The starting design was a 91-residue minibinder that laid three helices and a loop against its target, a DUF6884 domain-containing protein from an unclassified Fibrobacter. All structures and binding effects here were computed rather than measured, and may be mistaken.

Target sequence: MGRIIGLVACSKKKNPEAASDKDKAFPAQDMYKGNIFLKSREYAETNCDDWFILSGKYGLLEKNEEISYYNSYLKDKPAAARREWCTDVLRALEKKGFDLKEDFFIILGGFPYYEYLQKHLNGRVFKCYSGGIYLDTIKDEFFLWKMPQS

Starting binder: GRKEKIEAVKALVLTAKGIFNVADELKKSGSLSARRAVVKLWSTVNDITAEIANLVGQVTGKHYNLLDDEDEEAFESLKAFLKDLREVLAQ

Modelled complex:
Amino acid sequence: MGRIIGLVACSKKKNPEAASDKDKAFPAQDMYKGNIFLKSREYAETNCDDWFILSGKYGLLEKNEEISYYNSYLKDKPAAARREWCTDVLRALEKKGFDLKEDFFIILGGFPYYEYLQKHLNGRVFKCYSGGIYLDTIKDEFFLWKMPQS
Amino acid sequence: GRKEKIEAVKALVLTAKGIFNVADELKKSGSLSARRAVVKLWSTVNDITAEIANLVGQVTGKHYNLLDDEDEEAFESLKAFLKDLREVLAQ
Repeated sequence: MGRIIGLVACSKKKNPEAASDKDKAFPAQDMYKGNIFLKSREYAETNCDDWFILSGKYGLLEKNEEISYYNSYLKDKPAAARREWCTDVLRALEKKGFDLKEDFFIILGGFPYYEYLQKHLNGRVFKCYSGGIYLDTIKDEFFLWKMPQS
Repeated sequence: GRKEKIEAVKALVLTAKGIFNVADELKKSGSLSARRAVVKLWSTVNDITAEIANLVGQVTGKHYNLLDDEDEEAFESLKAFLKDLREVLAQ
């Protein structure tokens, strides 16, 4: 089918209400308040056919899946745990009916999220790290009002 | 030299804009080959942007810490980069 699927990494900065009441659940898309997450979500909503959240704790999350506050980061885990996390995410995508070879995946997240995933997906990583910058941020700050006409 | 880097930045910005516009038009097609091209074009724009940041950093004497994570420091570095990029493009 050739769908374009956004995979948006979570953020460290969380919903303040969730932080103050850690038993209360929120839709996953409302849990994360980091600026990179918010820009990535906007990009995925605008440009992808569907999108999902990459959570270091939960693996692949649907945007409306209810979760409680947590403080666990994929980057802090050993390589074996990060590989297992990747296997779990791949399995979840297949269980949802996506074809890892025929669908297209845009990974909007940092190295811990993409280092193993990109080896097993038909897709590309949007890197804003080690030399990358989010496309939407460039578009918002740059293409809209400063781009030369050719 | 500095002048050459500034001209390279300007050329890369124009190229990225052109590629982004082509990707936007191709996305409307919906065909499988167009969707594959769109993904590659978006990724190419991302790679060009990384080189723009490298060159702007060489011109300004800065390193833009665009870390791989949800780091507010990475977001502040991005904002600083965009501010400096505007100044470079104005030269």

On binder helix 1, Val13, Lys17 and Phe20 covered a patch around target Phe142 and Phe143. On helix 2, Arg35 formed a salt bridge with target Asp49, while Val39 and Trp42 lay on a largely hydrophobic surface including target Ile4, Phe104 and Phe126. The loop reached target Tyr129, and Arg86 on helix 3 paired with target Glu141.

Each mutant was made from, and compared with, the template, meaning the best design so far. Every mutant carried several swaps in the binder, so the reasons offered are inferences.

## Mutant 1: positions 35 and 81

Arg35Tyr replaced the arginine that paired with target Asp49, touched Ile4 and hydrogen-bonded to the Gly2 backbone. Phe81Tyr altered a helix 3 residue that grazed target Ile138. The mutant ranked worse. It could not be placed reliably on the target, but tyrosine has no positive charge, so loss of the salt bridge was a plausible cost.

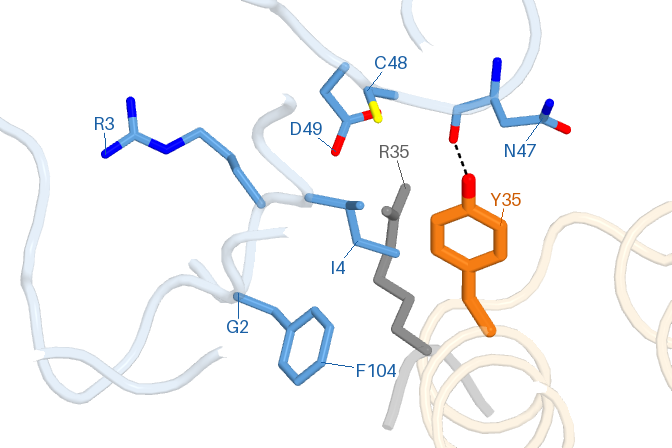
Arg35Tyr, with the old side chain in gray, the new one in orange and target residues, including Gly2, Ile4 and Asp49, in blue. The close-ups each come from a single predicted structure, whose polar contacts are dashed; the text goes by what most predictions agree on, which may be fewer bonds.

## Mutant 2: positions 14 and 39

Leu14Gly removed a helix 1 side chain that brushed target Met147, and Val39Leu enlarged one resting on target Ile4, Phe104 and Arg124. Predicted affinity decreased sharply. No dependable complex emerged. Glycine may have destabilized the helix, or leucine may have crowded the space that valine had filled.

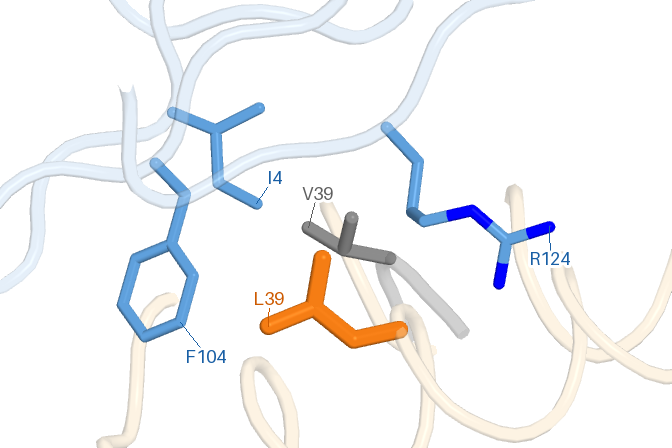
Val39Leu, laid onto the earlier design's pose beside target Ile4, Phe104 and Arg124.

## Mutant 3: positions 14, 46, 50 and 68

The swaps were Leu14Ile, Asn46Gln, Ala50Ser and Asp68Thr. Leu14 had skimmed target Met147, and Ala50 had no lasting partner. Asn46 had touched target Phe126 and hydrogen-bonded to the Lys127 backbone, while Asp68 had bonded to the backbone of target Phe111. This combination was predicted to bind far worse. Its placement was uncertain, so the contacts could not single out a cause.

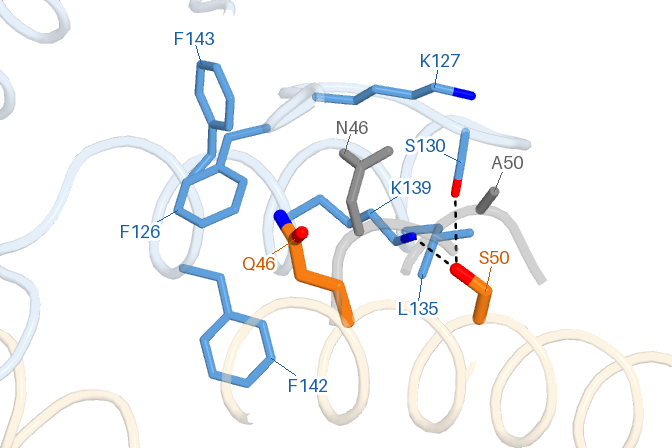
Asn46Gln and Ala50Ser, with target residues including Phe126, Lys127 and Ser130.

## Mutant 4: positions 40 and 46

Lys40Glu reversed the charge of a helix 2 residue with no stable target contact. Asn46Gln lengthened the amide that met target Phe126 and the Lys127 backbone. The mutant ranked far better and became the template.

Glu40 formed a salt bridge with target Arg124. Gln46 hydrogen-bonded to the backbone of target Val125 and Lys127 and leaned on Ser130. The binder also shifted, bringing Leu14 onto target Trp145 and Val39 onto target Phe126. Complementary charge and a longer reach may both have helped, although mutant 3 showed that glutamine did not guarantee a gain.

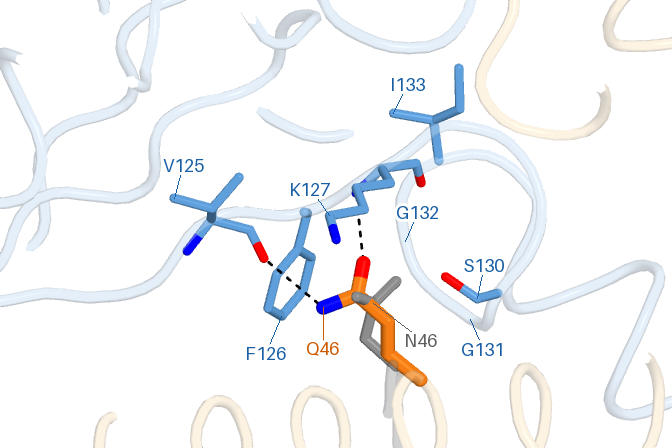
Asn46Gln, with target residues including Val125, Lys127 and Ser130.

## Mutant 5: positions 68 and 89

Asp68Glu extended a loop residue now only loosely touching target Cys128 and Tyr129. Leu89Phe enlarged a helix 3 residue lying against target Trp145. Predicted affinity was essentially unchanged, and the template stayed. Phe89 reached target Trp145 and Pro148, while Glu68 remained peripheral. Target Trp145 gained binder Leu85 but lost contacts with helix 1, so gains and losses may have cancelled.

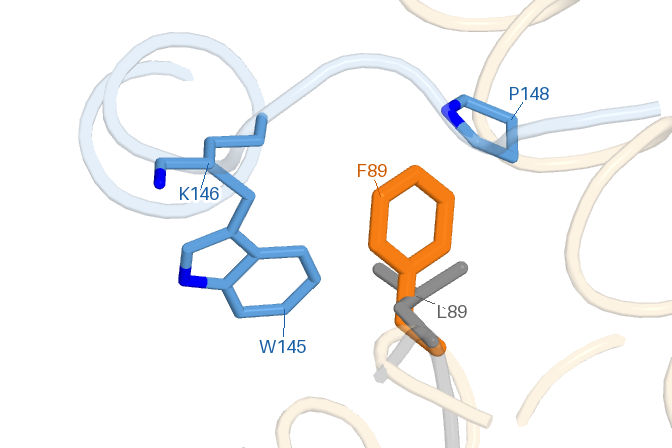
Leu89Phe beside target Trp145, Lys146 and Pro148.

## Mutant 6: positions 46 and 67

Gln46Ala removed the amide bonded to the backbone of target Val125 and Lys127. Leu67Pro changed a loop residue that grazed target Tyr129. The pair ranked worse. Ala46 made only faint contact with target Ser130 and Gly131, as did Pro67 with target Cys128. The missing hydrogen bonds were a likely cost, though proline might also have strained the loop.

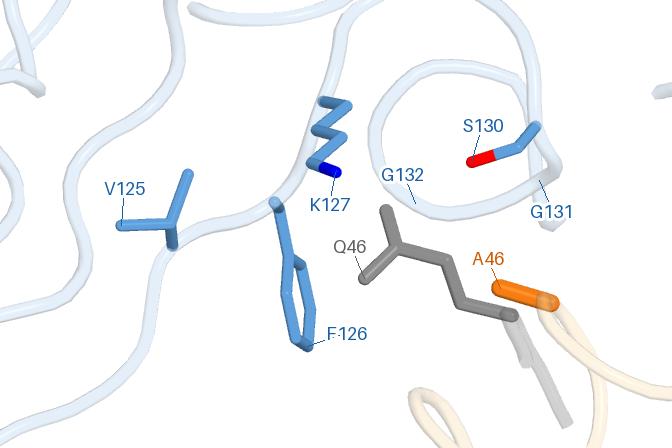
Gln46Ala, with target residues including Val125, Lys127, Ser130 and Gly131.

## Mutant 7: positions 20 and 67

Phe20Leu shrank the side chain covering target Leu135, Lys139 and Phe143, and Leu67Asp put an acid where leucine had brushed target Tyr129. The mutant ranked about the same, so neither swap was kept. Leu20 held the same partners, Asp67 hydrogen-bonded to target Tyr114, and binder Glu70 paired with target Lys12. Either both swaps mattered little, or the new polar contacts offset a smaller hydrophobic surface.

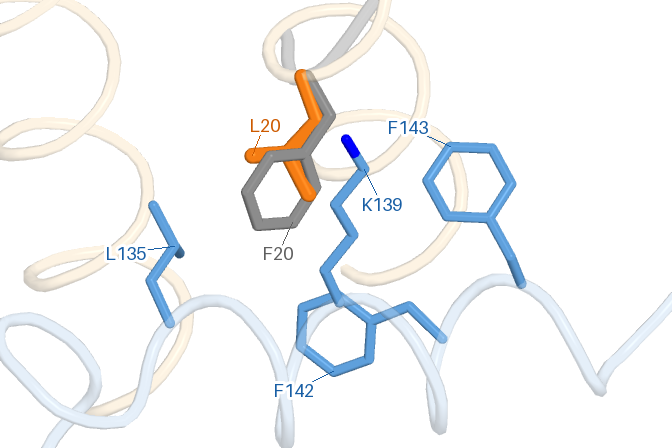
Phe20Leu beside target Leu135, Lys139, Phe142 and Phe143.

## Mutant 8: positions 36 and 82

Arg36Leu replaced a helix 2 residue that lay across target Ile4 and Phe104 and hydrogen-bonded to the Glu102 backbone. Leu82Asn changed a helix 3 residue resting on target Glu141. The result was a large decrease in predicted affinity.

Leu36 kept the hydrophobic contacts without the hydrogen bond, while Asn82 only skimmed target Thr137. The binder moved, and helix 1 lost contacts with target Phe142, Phe143 and Trp145. Asparagine, polar and a poor helix former, may have unsettled the bundle.

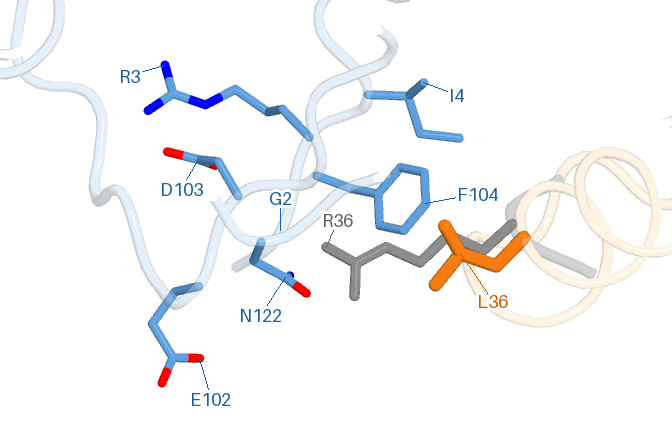
Arg36Leu, with target residues including Ile4, Glu102 and Phe104.

## Mutant 9: positions 24, 67, 70 and 75

Asp24Ile removed helix 1's salt bridge to target Lys139, and Phe75Trp enlarged a helix 3 ring lying on target Tyr134. In the loop, Leu67Ile changed a light contact with target Tyr129, and Glu70Asp light contacts with target Ile36 and Lys75. The mutant was predicted to bind worse.

Ile24, Ile67 and Asp70 found no steady partners, and Trp75 met target Asn35, Ile36 and Lys39 in a shifted pose. The lost salt bridge and reduced helix 1 contact with target Phe142 and Trp145 could have explained the decline.

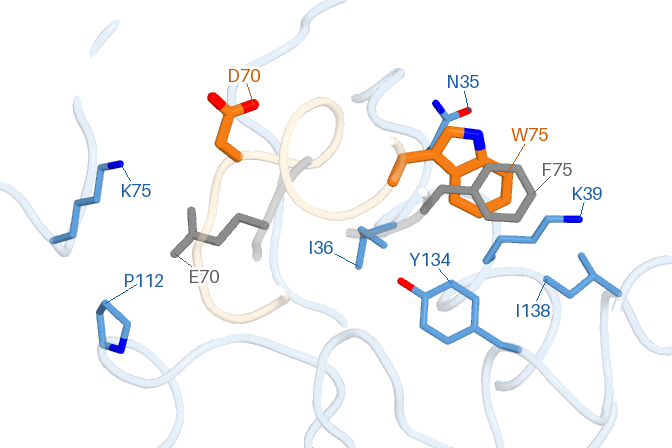
Phe75Trp and Glu70Asp, with target residues including Asn35, Ile36, Lys39, Lys75 and Tyr134.

## Mutant 10: positions 46 and 71

Gln46Arg replaced the amide that held the backbone of target Val125 and Lys127. Asp71Leu changed a helix 3 residue at the fringe of target Ser11, Gly34 and Ile36. This mutant ranked far worse. Arg46 rested on target Ser130 and Gly131 without the backbone bonds, and Leu71 hardly reached target Ile36. Like alanine before it, arginine suggested that position 46 depended on hydrogen-bond geometry.

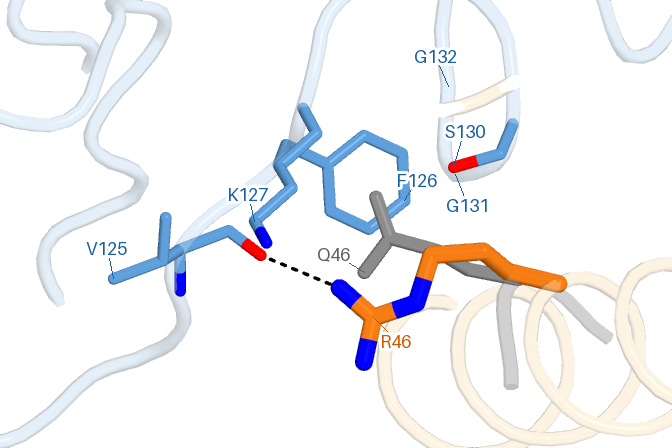
Gln46Arg, with target residues including Val125, Lys127, Ser130 and Gly131.

## Mutant 11: positions 13, 39, 67 and 75

Val13Gly removed a side chain touching target Phe142 and Trp145, and Val39Gly one touching target Phe104, Ile106 and Phe126. With them came Leu67Tyr, near target Tyr129, and Phe75Arg, at a contact with target Tyr134. Predicted affinity decreased greatly. No reliable pose was found, but the glycines probably cost both hydrophobic contact and helix stability.

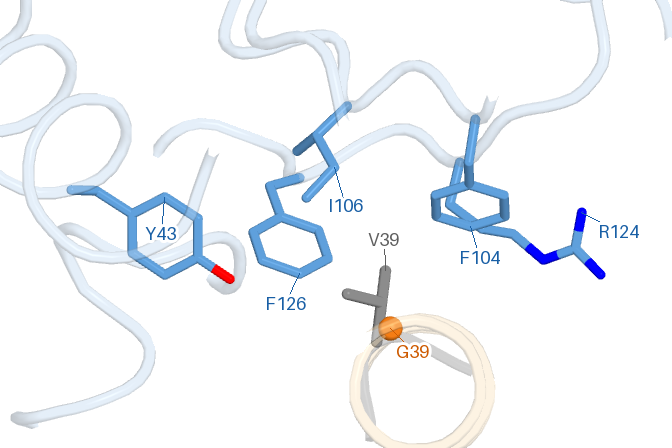
Val39Gly, with target residues including Phe104, Ile106 and Phe126.

## Mutant 12: positions 35 and 82

Arg35Asp reversed the charge that paired with target Asp49 beside Ile4, and Leu82Asn again replaced the leucine on target Glu141. The pair was predicted to bind far worse. The complex was too uncertain to interpret, although an acid facing target Asp49 would be expected to repel it. Asn82, shared with mutant 8, may also have contributed.

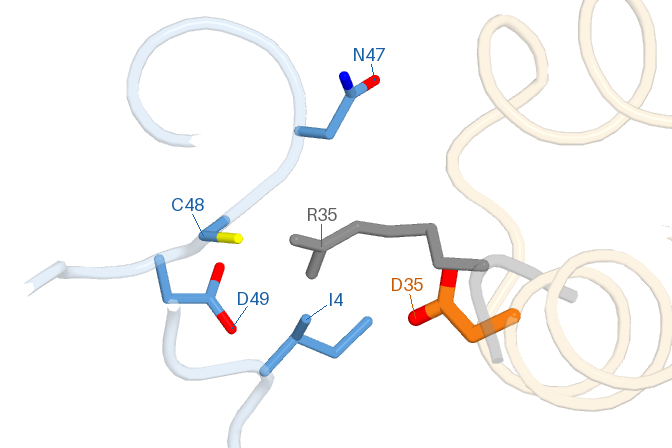
Arg35Asp, laid onto the earlier design's pose beside target Ile4, Asn47, Cys48 and Asp49.

## Mutant 13: positions 14 and 47

Leu14Phe put a ring where leucine met target Trp145, and Asp47Leu replaced a helix 2 acid that grazed target Ser130. The mutant ranked far worse and had no trustworthy placement. Phenylalanine may have fitted poorly, or leucine may have been unsuited to a peripheral site, but no contacts were available to decide.

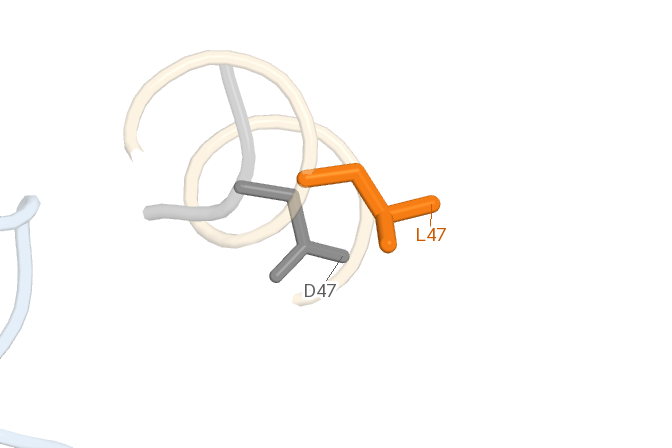
Asp47Leu, laid onto the earlier design's pose, with no target residue close enough to be drawn.

## Mutant 14: positions 36 and 42

Arg36Ile replaced the arginine on target Ile4, Phe104 and the Glu102 backbone. Trp42Ser removed the large ring touching target Tyr43, Asn47, Phe126 and Leu135. Predicted affinity increased, and this mutant became the template.

Ile36 stayed on target Ile4 and Phe104, whereas Ser42 kept only target Phe126. An uncharged side chain might have suited the hydrophobic patch facing position 36, but leucine there had not rescued mutant 8. The contacts did not readily explain the gain.

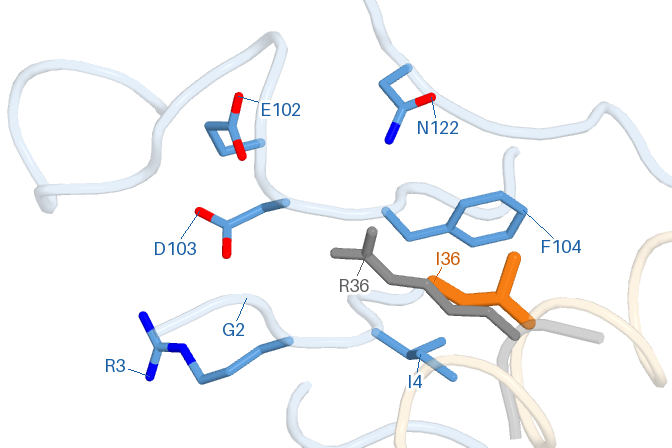
Arg36Ile, with target residues including Ile4, Glu102 and Phe104.

## Mutant 15: positions 17 and 74

Lys17Val shortened a side chain that ran along target Phe142 and Phe143 and hydrogen-bonded to the Trp145 backbone. Ala74Leu enlarged a helix 3 contact with target Ile36. Together they ranked worse. Val17 kept both rings but lost the hydrogen bond, and Leu74 added target Tyr129. That lost bond, or valine's weaker helix preference, may have outweighed the extra packing.

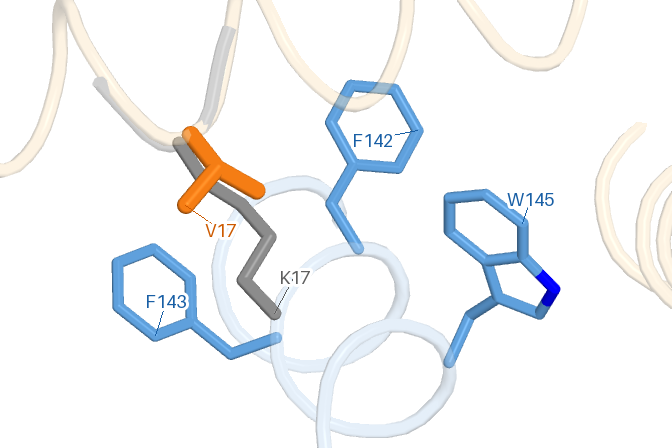
Lys17Val beside target Phe142, Phe143 and Trp145.

## Mutant 16: positions 17, 21, 32 and 35

Lys17Leu replaced the same lysine, and Asn21Lys changed a neighbor touching target Phe143. On helix 2, Leu32Glu altered a contact with target Gly2 and Ile4, and Arg35Lys shortened the partner of target Asp49. Predicted affinity decreased steeply.

Leu17 lacked the backbone bond, and Lys21 had no steady partner. Lys35 made no salt bridge, while Glu32 brought negative charge close to target Asp49. Attraction there had apparently given way to repulsion.

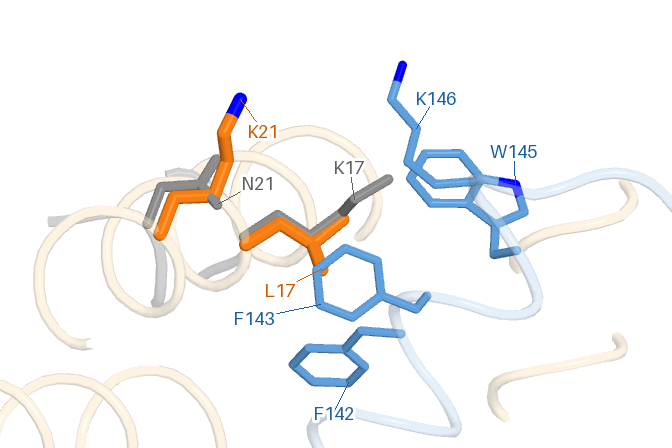
Lys17Leu and Asn21Lys beside target Phe142, Phe143, Trp145 and Lys146.

## Mutant 17: positions 42, 67, 68 and 75

Ser42Trp restored the ring where serine touched only target Phe126. Leu67Asp and Asp68Thr changed loop residues that both brushed target Cys128, and Phe75Glu replaced the ring on target Tyr134. The mutant was predicted to bind better and became the template.

Trp42 regained target Tyr43, Asn47 and Leu135. Asp67 hydrogen-bonded to target Tyr114 and Glu75 to target Asn35, while Thr68 stayed peripheral. Binder Asp69 also gained a salt bridge with target Lys75. Restored packing and new polar contacts may have shared the credit.

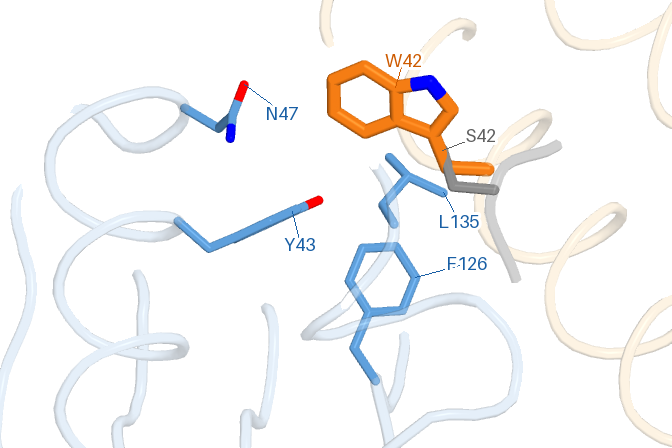
Ser42Trp beside target Tyr43, Asn47, Phe126 and Leu135.

## What the predictions favored

Mutant 17 was the best design overall and ranked far better than the start. It carried Arg36Ile, Lys40Glu, Asn46Gln, Leu67Asp, Asp68Thr and Phe75Glu.

Final binder: GRKEKIEAVKALVLTAKGIFNVADELKKSGSLSARIAVVELWSTVQDITAEIANLVGQVTGKHYNLDTDEDEEAEESLKAFLKDLREVLAQ

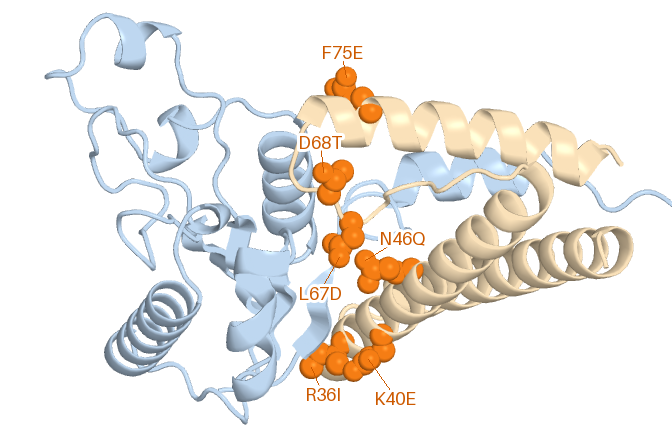
The final complex, with the target in pale blue, the binder in pale orange and side chains that differ from the start as orange spheres.

On binder helix 2, the predictions favored compact hydrophobic residues, Ile36 and Val39, over target Ile4, Phe104, Ile106 and Phe126. Around them they favored matched polar groups: Arg35 for target Asp49, Glu40 for target Arg124, and Gln46 for the backbone of target Val125 and Lys127. Binder Trp42 made broad contact, though a mutant with serine there also improved.

Target Phe142, Phe143 and Trp145 were best served by binder Val13, Leu14, a large hydrophobic residue at 20, and Lys17, which offered both a nonpolar stem and a hydrogen-bonding tip. Binder Asp24 and Arg86 bordered this patch with salt bridges to target Lys139 and Glu141. In the binder's loop and early helix 3, the best design used acids at 67, 69, 70, 71 and 75 to meet target Tyr114, Lys75 and Asn35.

With the caution that no swap was tested alone, the predictions argued against glycine in the binder's interface helices, reshaping Leu14 or Val39, and asparagine in place of Leu82. They also disfavored giving up the hydrogen bonds from Lys17 and Gln46 to the target backbone, replacing Arg35, or placing an acid beside target Asp49.